# Side-chain swaps in a nanobody against the anti-sigma F factor antagonist

The target was the anti-sigma F factor antagonist, a sporulation regulator from Bacillota. Its binding site was a largely helical, hydrophobic patch with polar edges.

Target sequence: MLLETEKVDNSLIVKIKGELDLLTAETFRNLVERAITAEKAQHLILDLEHVDFIDSSGLGVILGRYRRIREQGGNMAIVGVKPHVKRVLELAGILGIVKVYHQTEQALQEVN

Starting nanobody (VHH): EVQLVESGGGLVQAGGSLRLSCVASGITIDNTAMAWYRQPPGNERDWVATIDDDITIYADSVKGRFTVSRDNAKNTLYLQMNSLEPEDTATYYCWDANAKIWGQGTLVTVSS

Structure prediction before any mutation:
Amino acid sequence: MLLETEKVDNSLIVKIKGELDLLTAETFRNLVERAITAEKAQHLILDLEHVDFIDSSGLGVILGRYRRIREQGGNMAIVGVKPHVKRVLELAGILGIVKVYHQTEQALQEVN
Amino acid sequence: EVQLVESGGGLVQAGGSLRLSCVASGITIDNTAMAWYRQPPGNERDWVATIDDDITIYADSVKGRFTVSRDNAKNTLYLQMNSLEPEDTATYYCWDANAKIWGQGTLVTVSS
């Protein structure tokens, strides 16, 4: 799993490559939390375009980041997602609380 | 064989309460993402609530009235439904993210 972060205004953009699963979920959680705290980000944008696989552990850390952001009054969005990962997110109800956008610029506008 | 079996449905007057159960067999539900869905008569299945680990999320239409929980020792998912309305009338299903299976459903009828 590779993770890159960028802060734009009040939003942290997190790009993930590889898998969000039992093996990677805690590393993802820790890195994102450190970045939110260090950058004092209010909002979170997850770029999942290069995520190949997600399981229940991956769903759990996405939900955990959602709760974390909502507790501070922020918003969360997703930019890009492969169809099979999107289906898993949809069935888990995540798409009922988090919107998916095609471009980062759209997500930046909508979370602010 | 992997199965989810819902129970606890029935006829209830508006303003009443019901507690639904979903008993899993052949799989363990501790640490899995699980969801409740409902299918009103003649309509599609709608997402109701999701639990993953200790995080819960709810559809806007049920927030504050429904509570999802689970008992790992009994391998059972619960949906506590309070302040029921006629619009809550539906067949309720549980879903498991790892096994990617549905239960058979339990009917809830809310009369005025």

Every structure and binding effect described here was computed rather than measured. Numbering is sequential along each chain, with no antibody scheme.

Initially, the binder's CDR2 lay against target Leu63, Tyr66 and Arg67, CDR1 and CDR3 reached target Ser56, and the framework met the stretch around target Leu91. Each round modified the best design so far, called the parent sequence.

## Round 1: D52S

Binder Asp52, in CDR2, hydrogen-bonded to the target's Gly60 backbone and touched its Leu63. D52S was predicted to make a far better binder and entered the parent sequence. Serine only grazed those residues, so the gain may have come from removing a charge beside a nonpolar surface.

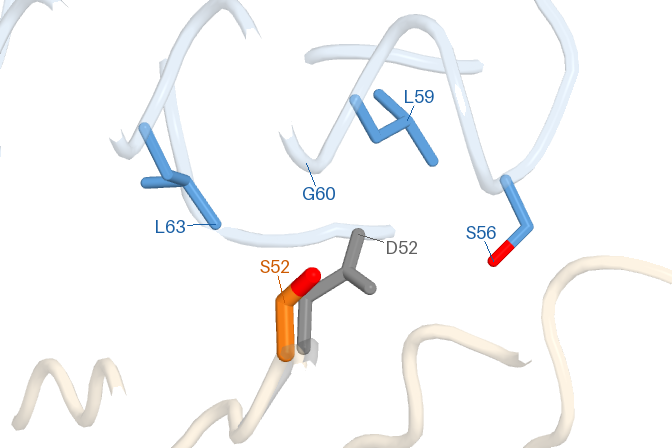
D52S near target Gly60 and Leu63, with the old side chain gray, the new one orange and target residues blue. Throughout, dashed lines are the polar contacts of just the one model drawn; the text counts only contacts that most of the models share.

## Round 2: S52H+I55F

Binder Ser52 grazed target Gly60 and Leu63, while its CDR2 neighbor Ile55 touched target Leu63 and Arg67. With S52H+I55F, predicted binding weakened sharply. His52 hydrogen-bonded to the target's Ser56 backbone, and Phe55 added target Tyr66. These extra contacts did not explain the loss.

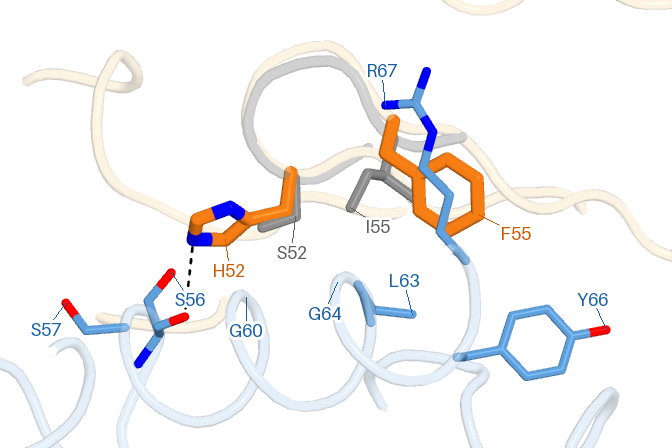
S52H+I55F near target Ser56, Leu63, Tyr66 and Arg67.

## Round 3: A33I+I55F+A97L

Binder Ala33 (CDR1) made a backbone hydrogen bond to target Ser56, Ile55 touched target Leu63 and Arg67, and Ala97 (CDR3) skimmed target Ser56 and Leu59. A33I+I55F+A97L was computed to be strongly unfavorable. Ile33 and Leu97 both pressed against target Ser56 and Leu59, and binder Trp95 lost target Ala92, suggesting crowding.

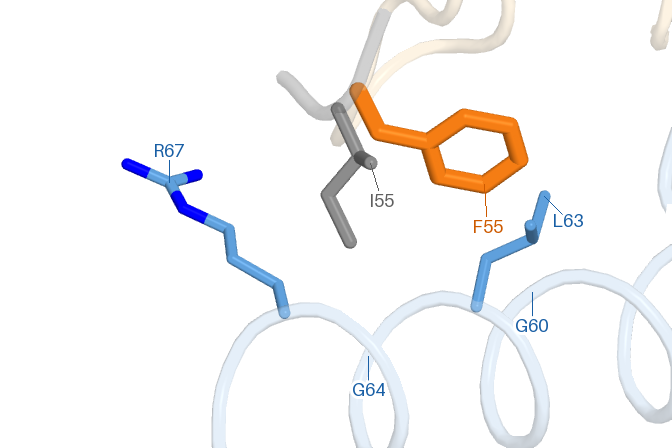
I55F near target Gly60, Leu63 and Arg67.

## Round 4: S52H+T56P

In CDR2, Ser52 lightly touched target Gly60 and Leu63, and Thr56 had no lasting contact. The S52H+T56P variant's predicted binding was judged about equivalent, and the parent sequence stayed. His52 bonded to the target's Ser56 backbone, while Pro56 remained uninvolved. Histidine thus seemed tolerable in this pairing.

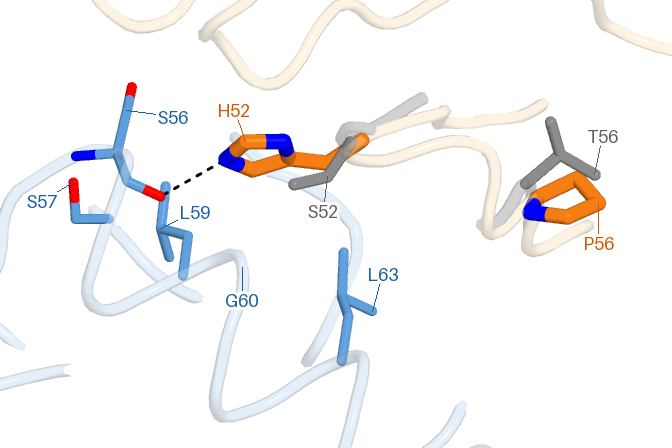
S52H+T56P with target Ser56, Leu59 and Gly60.

## Round 5: T32N+D54Y+W95V

Binder Thr32 (CDR1) brushed target Ser56, Asp54 (CDR2) formed a salt bridge with target Arg67, and Trp95 (CDR3) covered target Leu91 and Ala92. For modelled binding, T32N+D54Y+W95V was highly detrimental. The binder shifted, with Tyr54 on target Gly60 and Val61, and Val95 keeping only target Leu91. Losing both the bridge and the large ring may have unseated it.

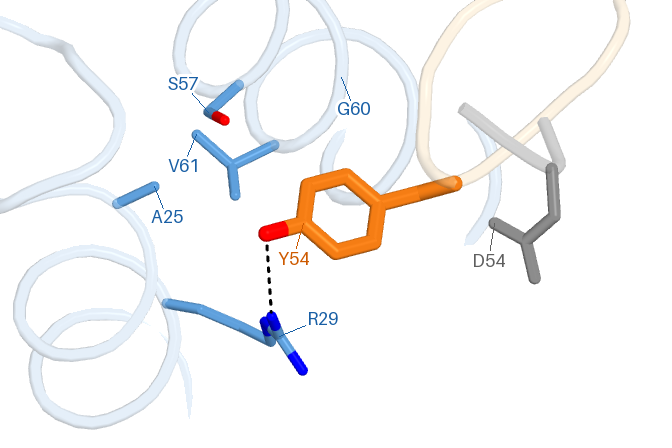
D54Y near target Gly60 and Val61, with the old binder laid onto the new pose.

## Round 6: A33Q+I55V

Binder Ala33 met target Ser56 and Leu59, and Ile55 met target Leu63 and Arg67. A33Q+I55V was predicted to leave a far poorer binder. It could not be placed reliably; perhaps polar glutamine suited the leucine surface poorly.

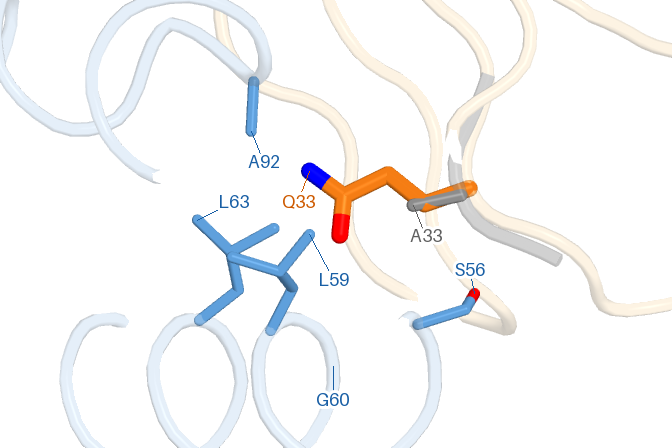
A33Q near target Ser56, Leu59 and Leu63.

## Round 7: T32H+A33I+I55V

Binder Thr32 and Ala33 sat by target Ser56, and Ile55 lay on target Leu63 and Arg67. With T32H+A33I+I55V, predicted binding improved, and all three swaps were carried forward. Ile33 spanned target Leu59 and Leu63, Val55 kept isoleucine's partners, and His32 made no stable contact. Better hydrophobic coverage was a plausible cause, though no swap was isolated.

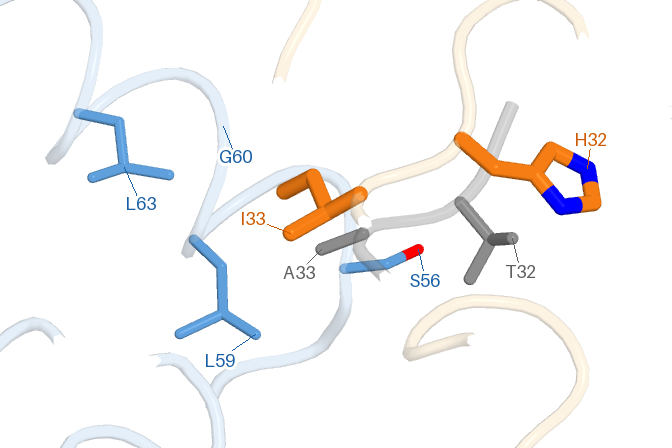
T32H+A33I with target Ser56, Leu59 and Leu63.

## Round 8: S52Y

Binder Ser52 now only skimmed target Leu63. S52Y was unfavorable for computed binding. Tyr52 rested on target Gly60 and Leu63, while binder Asp54 lost its contact with target Gly64, so the ring may have displaced the loop.

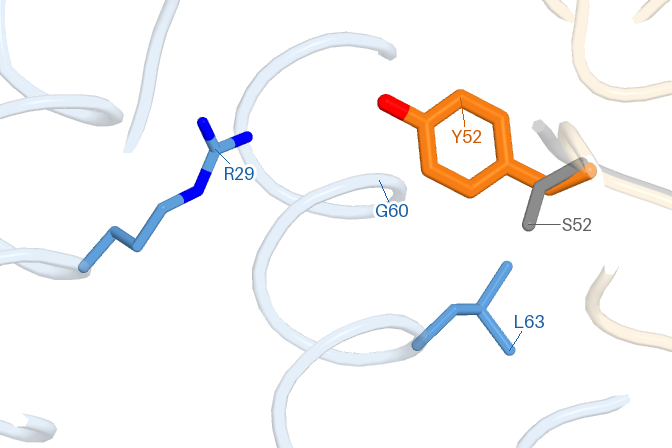
S52Y near target Gly60 and Leu63.

## Round 9: A97Y+N98A

In CDR3, Ala97 brushed target Ser56 and Leu59, and Asn98 leaned on that serine. The A97Y+N98A variant's predicted binding was judged far worse. Tyr97 engaged both target residues, but Ala98 scarcely reached the serine, and binder Ile33 and Trp95 lost target Leu63 and Leu91, respectively. Tyrosine may have wedged the surfaces apart.

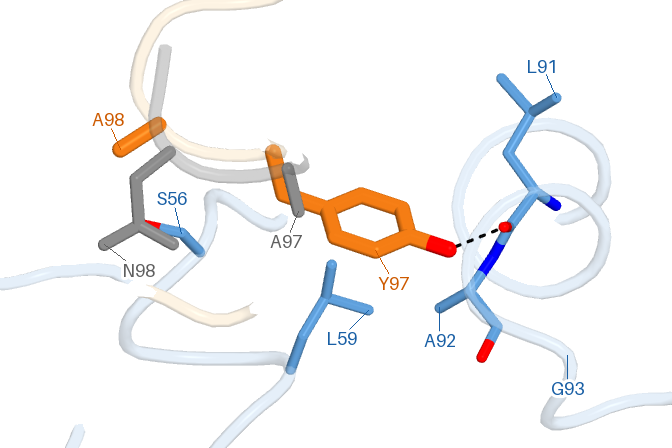
A97Y+N98A near target Ser56, Leu59 and Leu91.

## Round 10: S52H

Binder Ser52 had only marginal contact with target Leu63. As far as predicted binding went, S52H was detrimental. His52 met target Gly60, and binder Asp54 again lost target Gly64, suggesting that a ring fitted this version of the loop poorly.

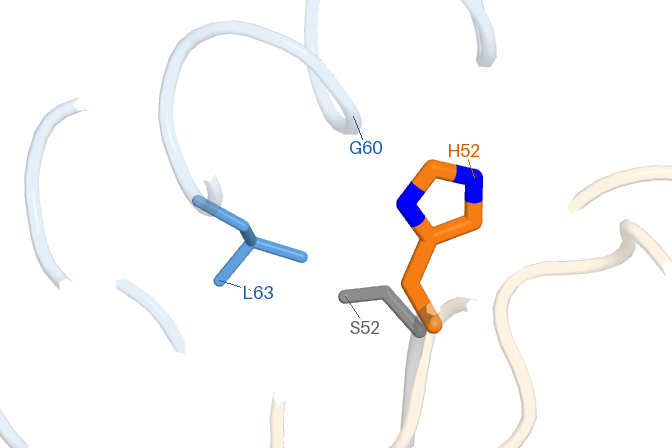
S52H near target Gly60 and Leu63.

## Round 11: D54Y+I57F+N98T

Binder Asp54 contacted target Gly64 and Arg67, Ile57 (CDR2) target Tyr66 and Ile97, and Asn98 target Ser56. D54Y+I57F+N98T was predicted to leave binding essentially unchanged and was not kept. Both rings reached target Leu63, and Phe57 also met target Gly93 and Ile94, while Thr98 stayed on the serine. Lost packing between binder Thr50 and target Ala92 may have offset the gains.

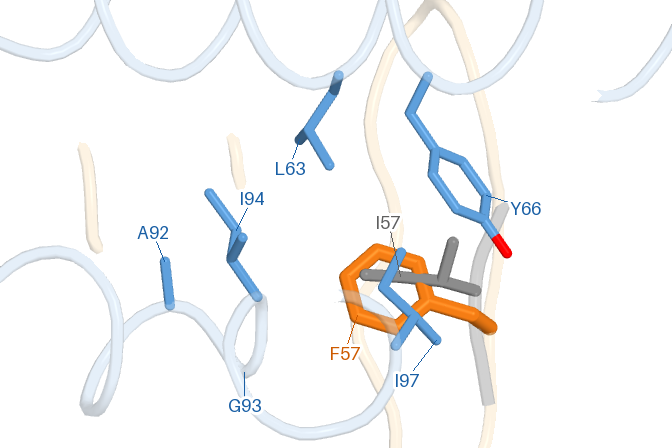
I57F near target Leu63, Gly93, Ile94 and Ile97.

## Round 12: D54P+I57L

Binder Asp54 made a backbone hydrogen bond to target Arg67, and Ile57 touched target Tyr66 and Ile97. With D54P+I57L, computed binding weakened greatly. No dependable complex emerged. Proline may have distorted CDR2, or leucine's different branching may have fitted badly.

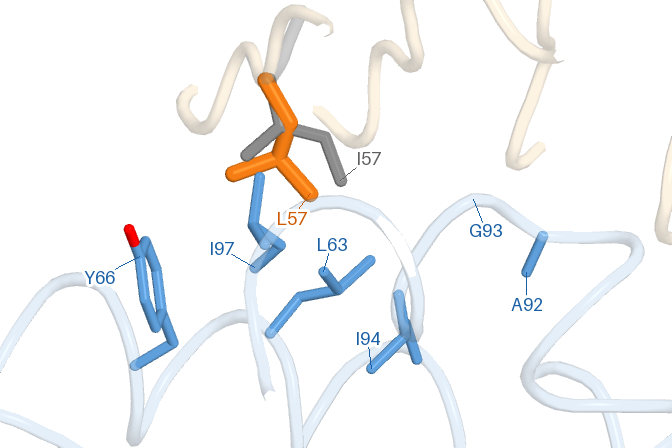
I57L near target Leu63, Tyr66 and Ile97.

## Round 13: H32D+S52H+D53E

Binder His32 and Asp53 (CDR2) had no persistent contacts, and Ser52 grazed target Leu63. H32D+S52H+D53E was unfavorable for predicted binding. Neither new acid engaged the target, His52 met target Gly60, and framework Tyr37 lost its hydrogen bond to target Glu90. S52H alone could account for the decline, given round 10.

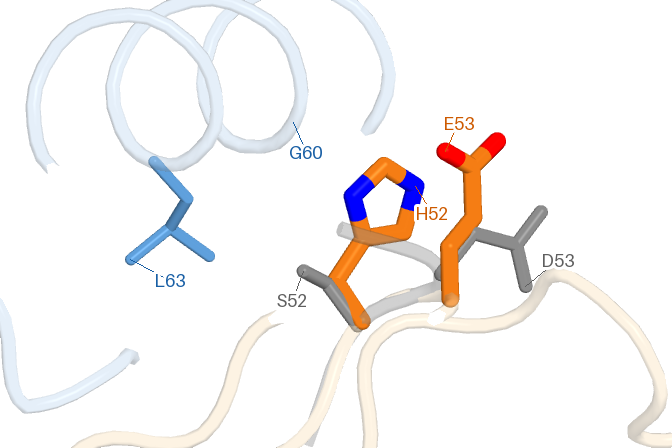
S52H+D53E with target Gly60 and Leu63.

## Round 14: S52H+V55F

Binder Ser52 skimmed target Leu63, and Val55 rested on target Leu63 and Arg67. The S52H+V55F variant's modelled binding was judged better, and it became the parent sequence. His52 covered target Gly60 and Leu63, while Phe55 lay against target Tyr66 and Arg67, both good partners for an aromatic ring.

Since S52H alone had hurt, Phe55 made the difference here, perhaps by leaving the leucine to histidine. The same pair had fared badly in round 2, before His32 and Ile33 arrived, so its value apparently depended on CDR1.

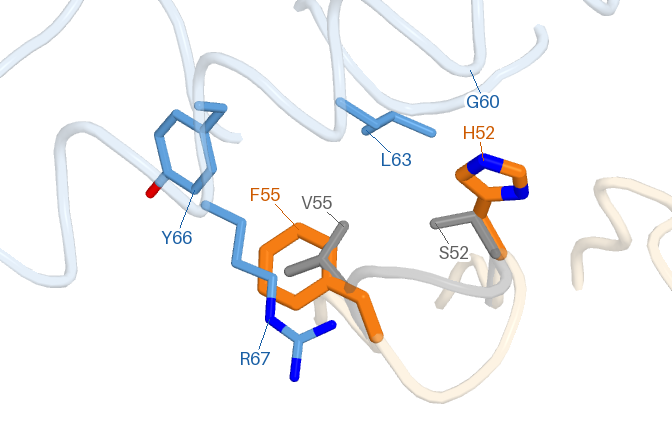
S52H+V55F near target Gly60, Leu63, Tyr66 and Arg67.

## Round 15: T50V+D54E+I57L

In CDR2, Thr50 hydrogen-bonded to the target's Ala92 backbone, Asp54 formed a salt bridge with target Arg67, and Ile57 touched target Ile97. For predicted binding, T50V+D54E+I57L was severely detrimental. The binder's placement became uncertain. Valine lacks threonine's hydrogen-bonding hydroxyl, which was one possible cause.

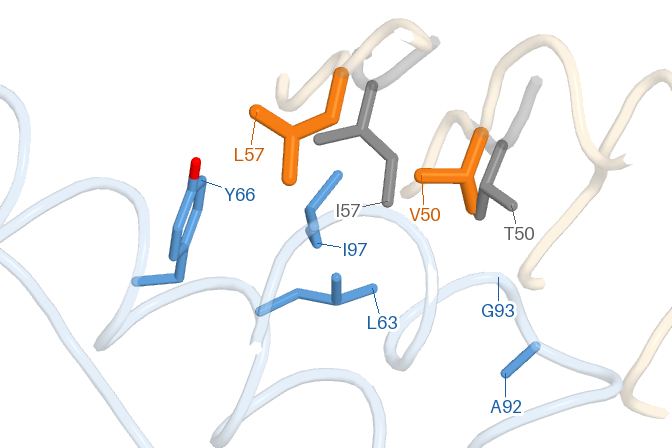
T50V+I57L near target Ala92 and Ile97.

## Round 16: I33E+A35L

In CDR1, Ile33 covered target Leu59 and Leu63, while Ala35 had no consistent contact. I33E+A35L was predicted to make a much poorer binder. No trustworthy arrangement was found. Glutamate would put charge against two leucines, and Leu35 may have lacked room.

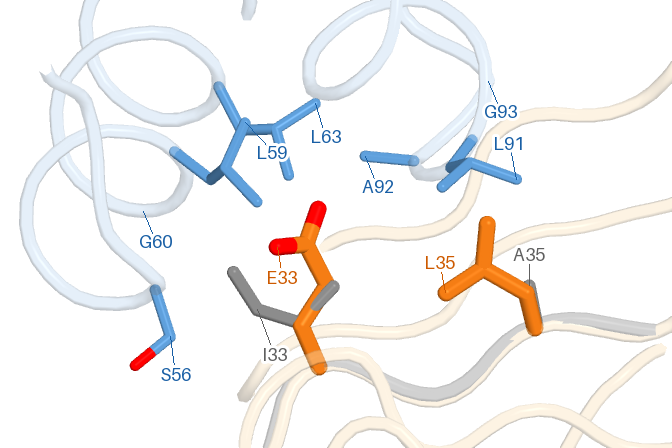
I33E+A35L laid onto the parent's pose, near target Leu59, Leu63 and Ala92.

## Round 17: H52F+F55L+A97L

Binder His52 touched target Gly60 and Leu63, Phe55 met target Tyr66 and Arg67, and Ala97 grazed target Ser56 and Leu59. With H52F+F55L+A97L, predicted binding fell steeply. Phe52 kept histidine's partners, but Leu55 traded target Tyr66 for Leu63. Leu97 pressed in and binder Trp95 lost target Leu91, again suggesting crowding.

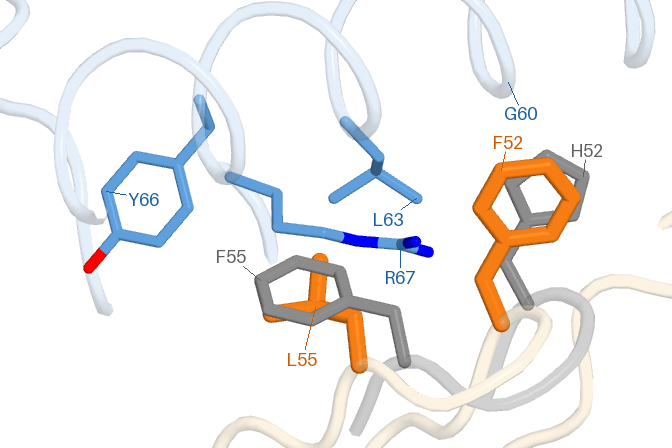
H52F+F55L near target Leu63, Tyr66 and Arg67.

## Round 18: I33L+H52V+A97L

Binder Ile33 and His52 shared target Leu63, and Ala97 brushed target Ser56 and Leu59. I33L+H52V+A97L was computed to be very unfavorable. Neither Leu33 nor Val52 held target Leu63, and both new leucines converged on target Leu59 and Ala92, possibly competing for space.

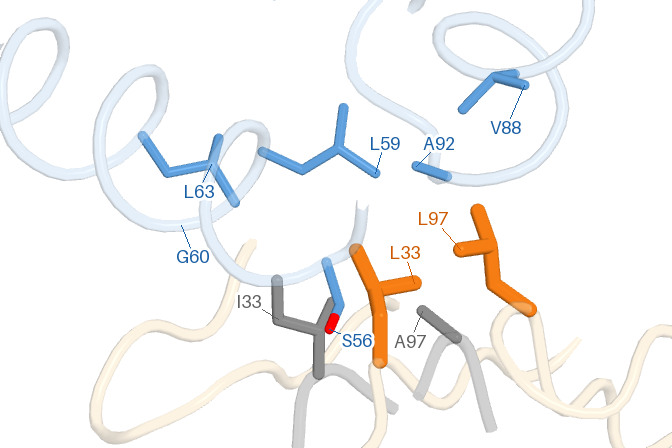
I33L+A97L near target Leu59, Leu63 and Ala92.

## Round 19: T50V+F55N+I57R

Binder Thr50 bonded to target Ala92, Phe55 lay on target Tyr66 and Arg67, and Ile57 touched target Ile97. The T50V+F55N+I57R variant's predicted binding was judged far worse. Its contacts could not be assigned with confidence. Removing a hydroxyl while making two hydrophobic positions polar probably undermined CDR2.

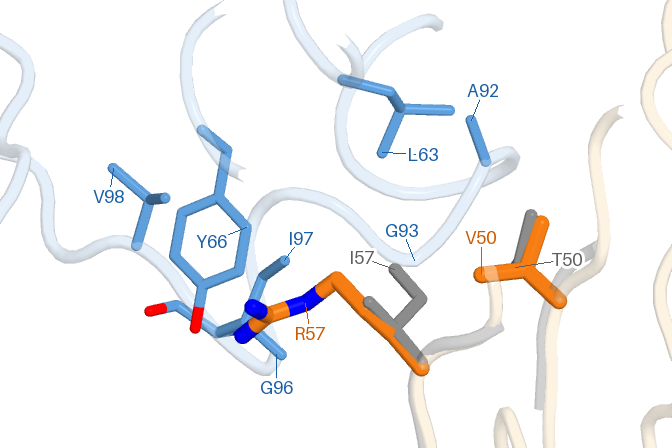
T50V+I57R laid onto the parent's pose, near target Ala92 and Ile97.

## What the predictions favor

The best design came from round 14. It carried T32H+A33I+D52H+I55F and was predicted to bind far better than the start, with a confidently modelled interface.

Final sequence: EVQLVESGGGLVQAGGSLRLSCVASGITIDNHIMAWYRQPPGNERDWVATIHDDFTIYADSVKGRFTVSRDNAKNTLYLQMNSLEPEDTATYYCWDANAKIWGQGTLVTVSS

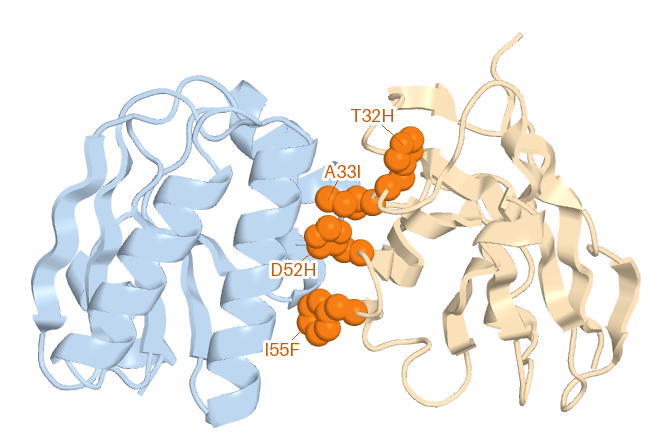
The final complex, with the target pale blue, the binder pale orange and side chains differing from the start as orange spheres.

The predictions favor hydrophobic Ile33 over target Leu59 and Leu63, together with His52 over target Gly60 and Leu63 and aromatic Phe55 against target Tyr66 and Arg67. Outside that combination, small, neutral serine was the safer choice at binder position 52.

Around this core, the favored design kept the hydroxyl-bearing Tyr37 and Thr50 for the target's backbone at Glu90 to Ala92, acidic Asp54 for target Arg67, nonpolar Ile57 for target Ile97, and polar Asn98 by target Ser56. Binder Trp95 and Trp102 covered target Leu91, and Trp47 lay over target Gly93 and Gly96. None of these was tested alone.

The predictions disfavor aspartate at binder position 52. On the evidence of combined swaps only, they also argue against polar side chains at 33, bulk at 97, leucine at 57 and losing the hydroxyl at 50. Extra contacts often failed to help when neighboring residues lost theirs.